A small binder for a Eubacteriales mRNA interferase

A tyrosine on an exposed strand marked the middle of this site, offering its backbone to a partner strand and its ring to nearby side chains. It belonged to the target, an mRNA interferase from Eubacteriales, and the starting design was a 63-residue minibinder. All structures and binding changes described here were predicted by computation, and none was observed in an experiment.

Target sequence: MTTFNKYDVIFGEFPDNDGSIQSGYRPGIVIQNNIGNKYSPTLIVMPLTSRLKNLEQATHLFIKHSKENGLKRDSILLAEQISTINKEKAKKIGHIEDRMLQKDIFKCFIYSAAYGERDADLKELKMS

Starting binder sequence: SPNDYIEHFEDVEIIREFDDGEIAAFKSDGQWYLQTEDMVYVFDPDLTEEEFLDAVLEFLGLA

In silico complex, binder last:
Amino acid sequence: MTTFNKYDVIFGEFPDNDGSIQSGYRPGIVIQNNIGNKYSPTLIVMPLTSRLKNLEQATHLFIKHSKENGLKRDSILLAEQISTINKEKAKKIGHIEDRMLQKDIFKCFIYSAAYGERDADLKELKMS
Amino acid sequence: SPNDYIEHFEDVEIIREFDDGEIAAFKSDGQWYLQTEDMVYVFDPDLTEEEFLDAVLEFLGLA
Repeated sequence: MTTFNKYDVIFGEFPDNDGSIQSGYRPGIVIQNNIGNKYSPTLIVMPLTSRLKNLEQATHLFIKHSKENGLKRDSILLAEQISTINKEKAKKIGHIEDRMLQKDIFKCFIYSAAYGERDADLKELKMS
Repeated sequence: SPNDYIEHFEDVEIIREFDDGEIAAFKSDGQWYLQTEDMVYVFDPDLTEEEFLDAVLEFLGLA
């Protein structure tokens, strides 16, 4: 059984309902915590595209392809297009090894949901 | 160069190729797929081969 970890690069089936199309297989980065990765039948994943557009958007992040991450082309992470996908339909193709890049990926994930939240509300989450 | 996502699928039967093989309509394990530059689309499995090819041509703007 394939083991998934946070910051793995996967090839998996993302939802898409458009006419005769039911879904699409593409690369993505696992952002789910490792407890979820071990026990859940699903993964929380942000997709990657090789169409290098809109790099100035705060939820987009350039990912250079490498042997370690398993990508064959330079890609952009689309953190705002986060999806839950079926773990059985996913294949690990690599892993993001660089610690600084992992932090940038996490920032994009947080930014996609938390931008514009009041500072008091964000601080309250850290109170414990 | 094209992303070779077809390698992730088993028992592939190429139905039709486009753009010098960079785009490929194929069948795998009873399912209809279209590989494009960026991803592999999954089509409705209840389509006939003719209906699948018609949908592919429409999607690509060739029909």

That tyrosine was Tyr25. Binder residues Val40 and Val42, in the fourth strand, paired with the target backbone at Tyr25, Ser23 and Gln22. Binder Tyr41, Phe43 and Phe59 gathered around target Ile21, while an early binder loop laid Tyr5, His8 and Phe9 against target Phe11. Acidic binder residues faced the target's Arg26, Lys72 and Arg73. Each mutant was made from, and compared with, the best design so far, which I call the incumbent.

The first mutant changed binder Asp44 to Lys, and it ranked higher. The aspartate, in the loop after the pairing strand, had made only a backbone hydrogen bond with target Ser20. Lysine kept that bond, added others to target Asn17 and the backbone of Gly19, and lay along Ser20, Ile21 and Gln22. Its length and hydrogen-donating tip probably suited this polar stretch. Binder Asp38 also came against target Arg51. This mutant became the incumbent.

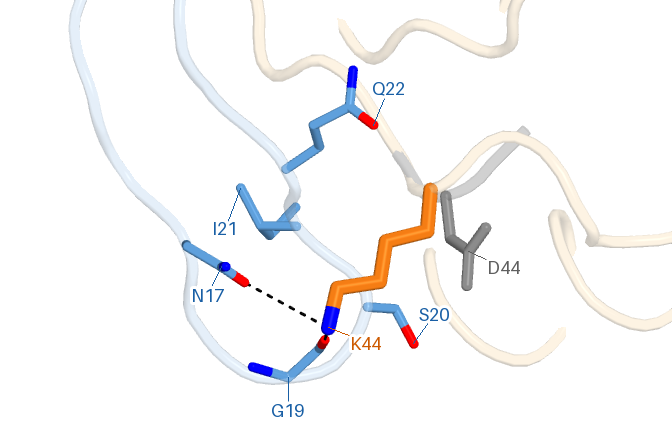
Binder Asp44 to Lys beside target Asn17, Gly19, Ser20, Ile21 and Gln22, with the old side chain gray, the new one orange and target residues blue. Each close-up shows one of several predicted models, with close polar atoms joined by dashes; the discussion ignores those that don't recur across predictions.

With binder Asp38 changed to Pro, predicted binding was weaker. This loop aspartate had formed a salt bridge with target Arg26 and hydrogen bonds with Thr49 and Ser50, including the serine's backbone. Proline, lacking a charged or polar side chain, retained only the contact with Arg51.

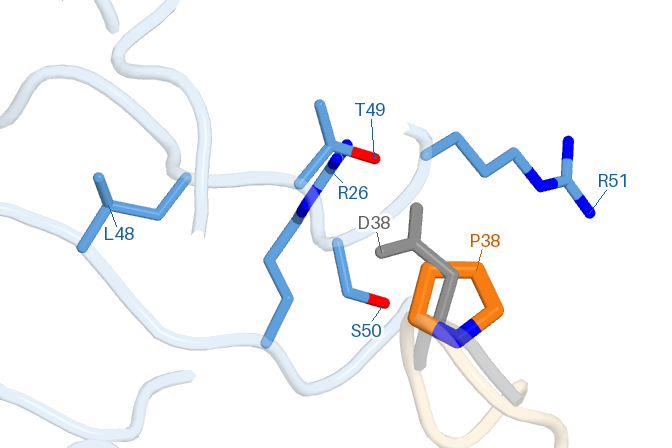
Binder Asp38 to Pro, with target Arg26, Thr49, Ser50 and Arg51.

Binder Tyr5 to Val and Val40 to Tyr came together, and computed binding went down sharply. Tyr5 had rested against target Phe11 and Pro27, and Val40 had paired with the backbone of Tyr25. The mutant could not be placed reliably on the target. Losing a ring from the loop or crowding the strand with a new one could each have been responsible.

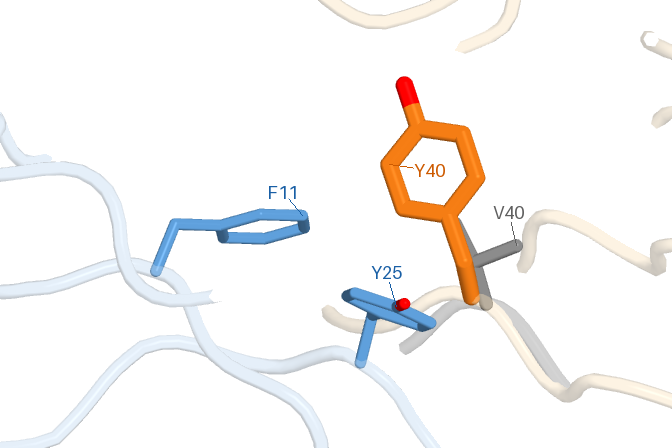
Binder Val40 to Tyr, with target Phe11 and Tyr25.

A mutant carrying binder Asp4 to Lys, Phe9 to Tyr and Val42 to Lys ranked far lower. Position 4 gave up a faint contact with target Lys72, and Tyr9 still met target Phe11 but no longer Tyr25. Lys42 preserved the strand pairing and added a hydrogen bond to target Gln22, but brought its positive charge close to target Lys89. Binder Lys44 also lost its bond to Asn17 and its contact with Gln22. Repulsion was a plausible cause, though no edit was tested separately.

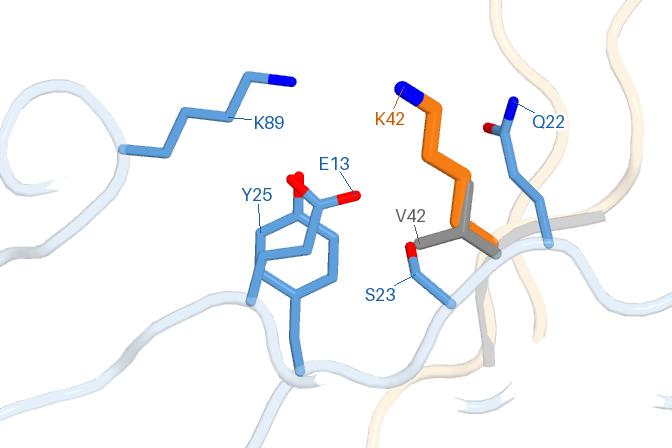
Binder Val42 to Lys, with target Gln22, Ser23, Tyr25 and Lys89.

Changing binder Phe43 to Arg made predicted binding much weaker. The ring, on the pairing strand, had lain against target Ser20 and Ile21, and with arginine there was no dependable model of the complex. A flexible, charged side chain was probably a poor substitute in the hydrophobic cluster around Ile21.

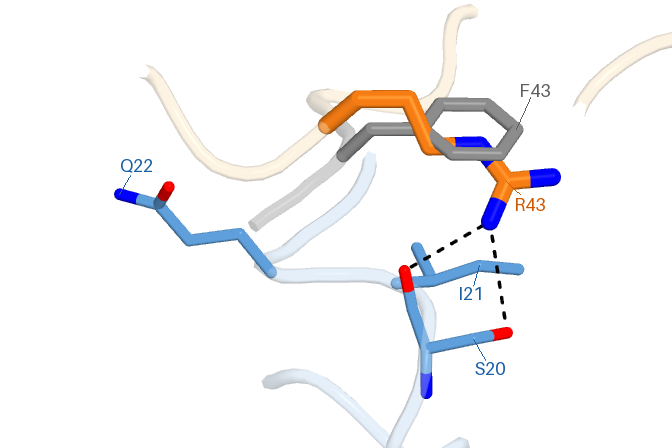
Binder Phe43 to Arg, with target Ser20, Ile21 and Gln22.

Binder Phe43 to Ser ranked far lower as well. Again the binder's placement was uncertain. Since serine is small and neutral, arginine's charge and length could not be the whole explanation. Both edits removed the ring, which may have supported the binder's own fold as well as covering target Ile21.

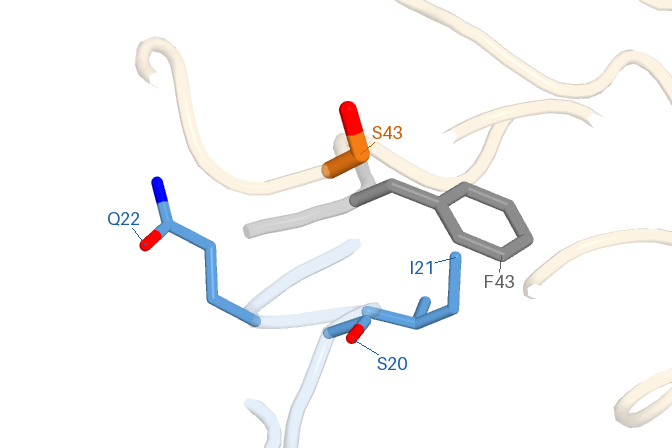
Binder Phe43 to Ser, with target Ser20, Ile21 and Gln22.

When binder Glu7 became Thr, computed binding was about the same. The loop's salt bridge with target Lys72 disappeared, and threonine found no lasting partner. Meanwhile, target Gln22 exchanged its contact with binder Lys44 for one with Val42. The bridge apparently contributed little, as is common where water competes for the charges. The incumbent stayed.

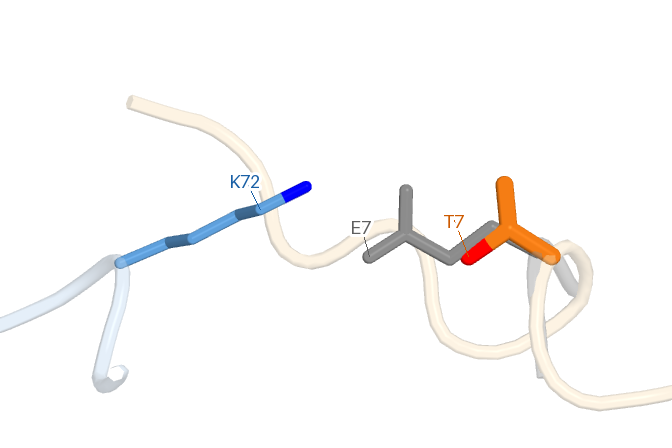
Binder Glu7 to Thr, with target Lys72.

The pair of binder edits Phe9 to Ile and Met39 to Ser ranked lower. Phe9 had touched both target Phe11 and Tyr25, whereas isoleucine held neither. Met39, just before the pairing strand, had covered target Gly24 and Arg26, while serine only grazed Tyr25 and Arg26. The early binder loop also rearranged: Tyr5 left target Pro27 and met Ile93, Ile6 reached Tyr25, and Glu7 and His8 lost their partners. Both edits reduced nonpolar surface, so either might have carried the cost.

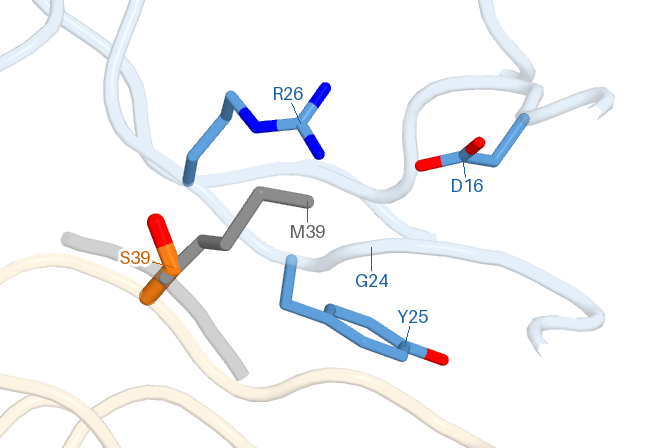
Binder Met39 to Ser, with target Gly24, Tyr25 and Arg26.

For binder Asn3 to Glu, Gln31 to Lys and Lys44 to Asp, computed binding went down. Position 3 let go of target Arg73, and Lys31, in the third strand, put a positive charge near target Lys89. Asp44 fell back to the backbone bond with Ser20 alone. That reversal undid the earlier gain and could have been enough, leaving the other edits hard to judge.

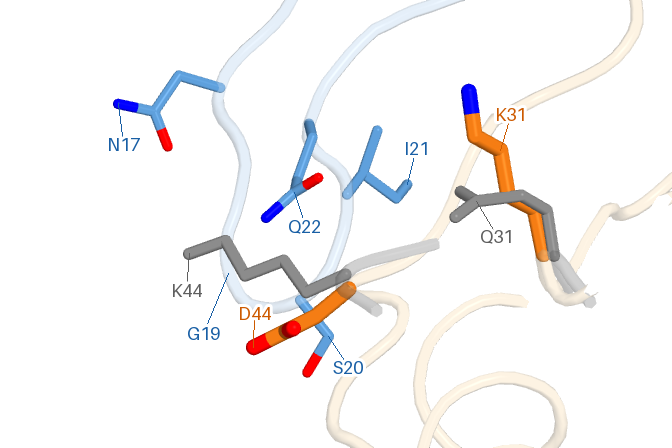
Binder Lys44 to Asp and Gln31 to Lys, with target Asn17, Gly19, Ser20, Ile21 and Gln22.

Binder Asp38 to Val gave weaker predicted binding. Like proline, valine touched target Arg51 but lost the bonds to Arg26, Thr49 and Ser50. The agreement pointed to the missing carboxylate, more than to proline's backbone constraint, as the shared problem.

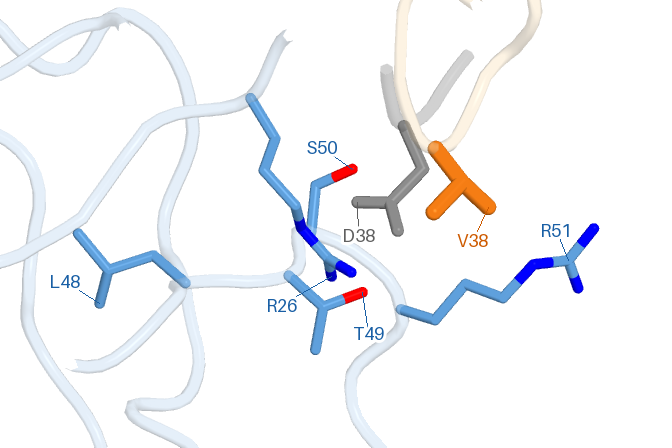
Binder Asp38 to Val, with target Arg26, Thr49, Ser50 and Arg51.

Combining binder Phe9 to Met, Lys44 to Gly and Ala55 to Gly sent computed binding far down. No trustworthy arrangement of the complex emerged. The edits removed the ring beside target Phe11 and Tyr25, the side chain reaching Asn17 and Gly19, and a helix methyl group near Ser20. Glycines could also have loosened the binder, and these effects could not be separated.

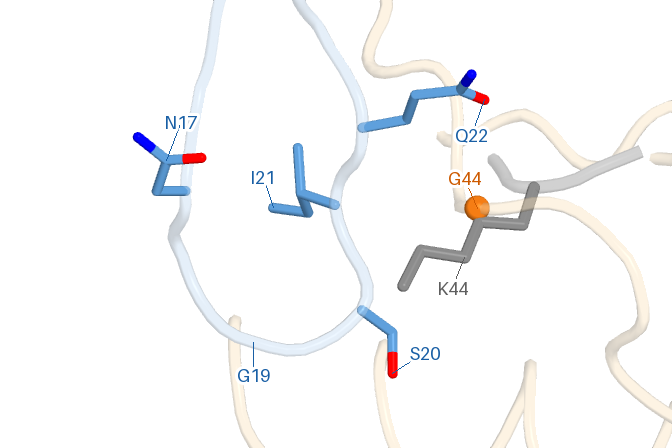
Binder Lys44 to Gly, with target Asn17, Gly19, Ser20, Ile21 and Gln22.

Binder Gln31 to Ala, Tyr33 to Asn and Glu37 to Met left the ranking essentially unchanged. The two third-strand residues lost marginal contacts with target Gln22 and Tyr25. At loop position 37, the salt bridge to target Arg73 gave way to a backbone hydrogen bond, while binder Asp38 gained a salt bridge with Arg51. Either the lost contacts mattered little or the new ones compensated. These edits were not kept.

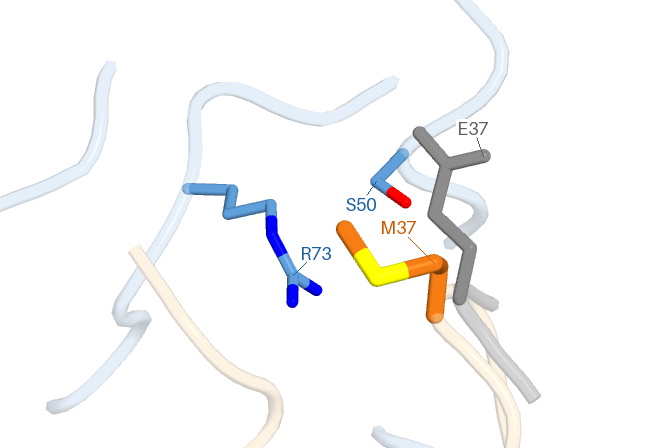
Binder Glu37 to Met, with target Ser50 and Arg73.

Predicted binding hardly moved when binder Asn3 was changed to Gln. The longer amide lost the contact with target Arg73, and binder Asp38 drew away from Arg51. Neither contact seemed important, and the incumbent was retained.

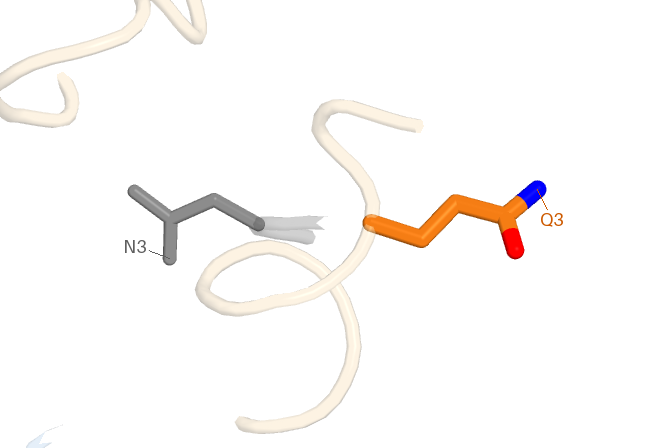
Binder Asn3 to Gln, with the old binder laid onto the new pose and no target residue near enough to draw.

The mutant with binder Tyr5 to Val and Phe43 to Gly ranked far lower. It lacked rings that had met target Phe11 and Pro27 on one side and Ser20 and Ile21 on the other, and its position on the target was unresolved. Replacing Phe43 alone had already been this damaging, so the result said little about Tyr5.

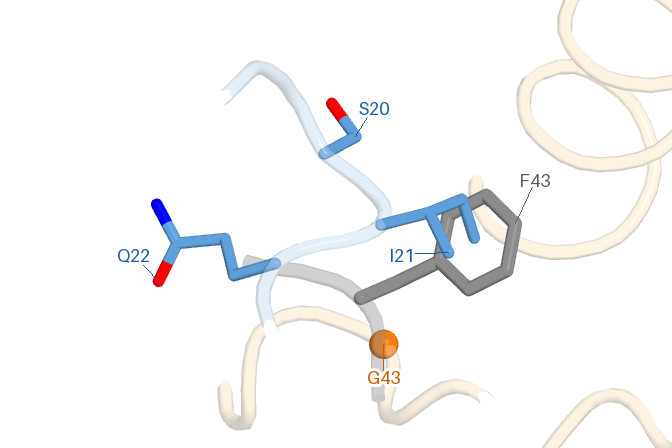
Binder Phe43 to Gly, with target Ser20, Ile21 and Gln22.

With binder Glu7 to Ala and Met39 to Ile, computed binding went up. Alanine gave up the salt bridge to target Lys72, isoleucine covered Gly24 and Arg26 as methionine had, and binder Val42 gained contact with Gln22. These contacts did not clearly explain the gain. A β-branched residue might have steadied the entry to the pairing strand, but neither edit was isolated. Both were carried into the new incumbent.

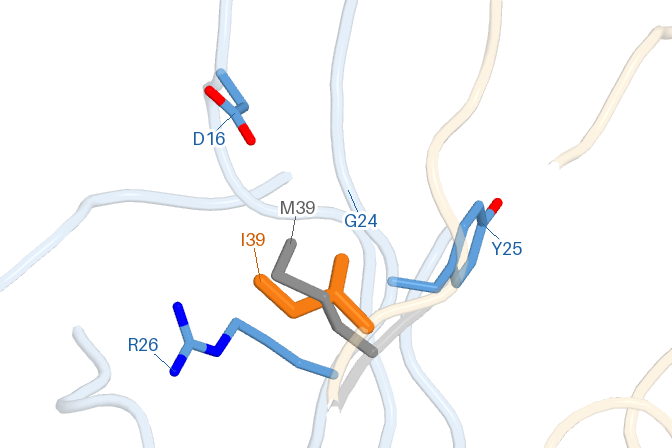
Binder Met39 to Ile, with target Gly24, Tyr25 and Arg26.

A mutant with binder Val40 to Ala, Asp46 to Met and Val56 to Ala ranked about level with that incumbent. Ala40 kept the backbone pairing with target Tyr25, suggesting that the main chain did most of the work there. Met46 brushed target Ser20, helix position 56 remained out of contact, and binder Tyr33 settled against Tyr25. None of these edits was carried forward.

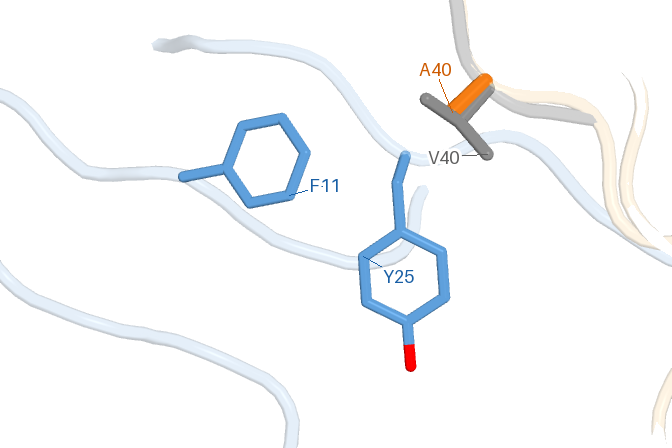
Binder Val40 to Ala, with target Phe11 and Tyr25.

Binder His8 to Tyr, Tyr33 to Leu and Glu37 to Asp together gave stronger predicted binding. Histidine had met only target Phe11, whereas the larger tyrosine also reached Lys91 and Ile93. Leu33 fitted against target Tyr25, which its predecessor had only skimmed, and the shorter acid at position 37 switched its salt bridge from Arg73 to Arg51. Binder Lys44 lost contact with Ile21. Broader nonpolar coverage and the new charge pairing may both have helped, and all three edits were kept.

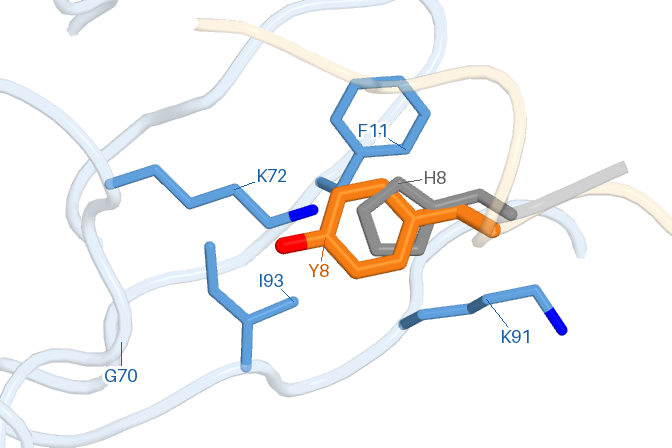
Binder His8 to Tyr, with target Phe11, Lys91 and Ile93.

That mutant was the best design overall. It ranked far higher than the start, with a confidently modelled interface, and carried Glu7 to Ala, His8 to Tyr, Tyr33 to Leu, Glu37 to Asp, Met39 to Ile and Asp44 to Lys.

Final binder sequence: SPNDYIAYFEDVEIIREFDDGEIAAFKSDGQWLLQTDDIVYVFKPDLTEEEFLDAVLEFLGLA

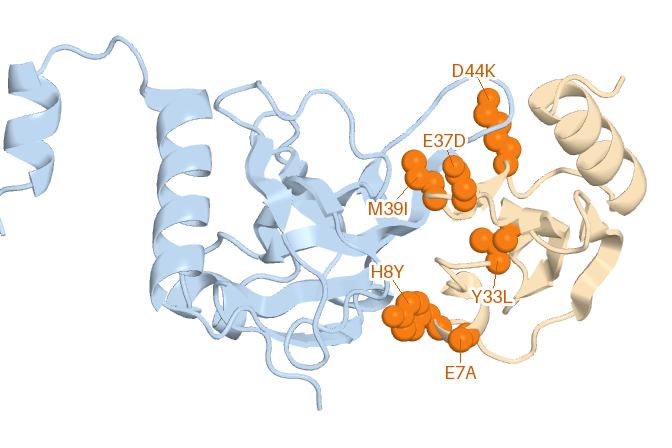
The whole final complex, with the target pale blue, the binder pale orange and side chains that differ from the start as orange spheres.

For this target, the predictions favor a binder strand that pairs through positions 40 and 42 with the target backbone from Gln22 to Tyr25. The clearest side-chain preferences, each tested alone, are phenylalanine at binder position 43 against target Ile21, aspartate at 38 among Arg26, Thr49 and Ser50, and lysine over aspartate at 44 beside Gly19 and Ser20. On evidence from combined edits, they also favor aromatic rings at binder positions 5, 8 and 9 around target Phe11, aliphatic side chains at 33 and 39 against Tyr25 and Arg26 respectively, and a short acid at 37 near Arg51. The salt bridge to target Lys72 appears dispensable. The predictions argue against removing the ring at 43 or the carboxylate at 38 and, less firmly, against a bulky residue at 40 or positive charge near target Lys89.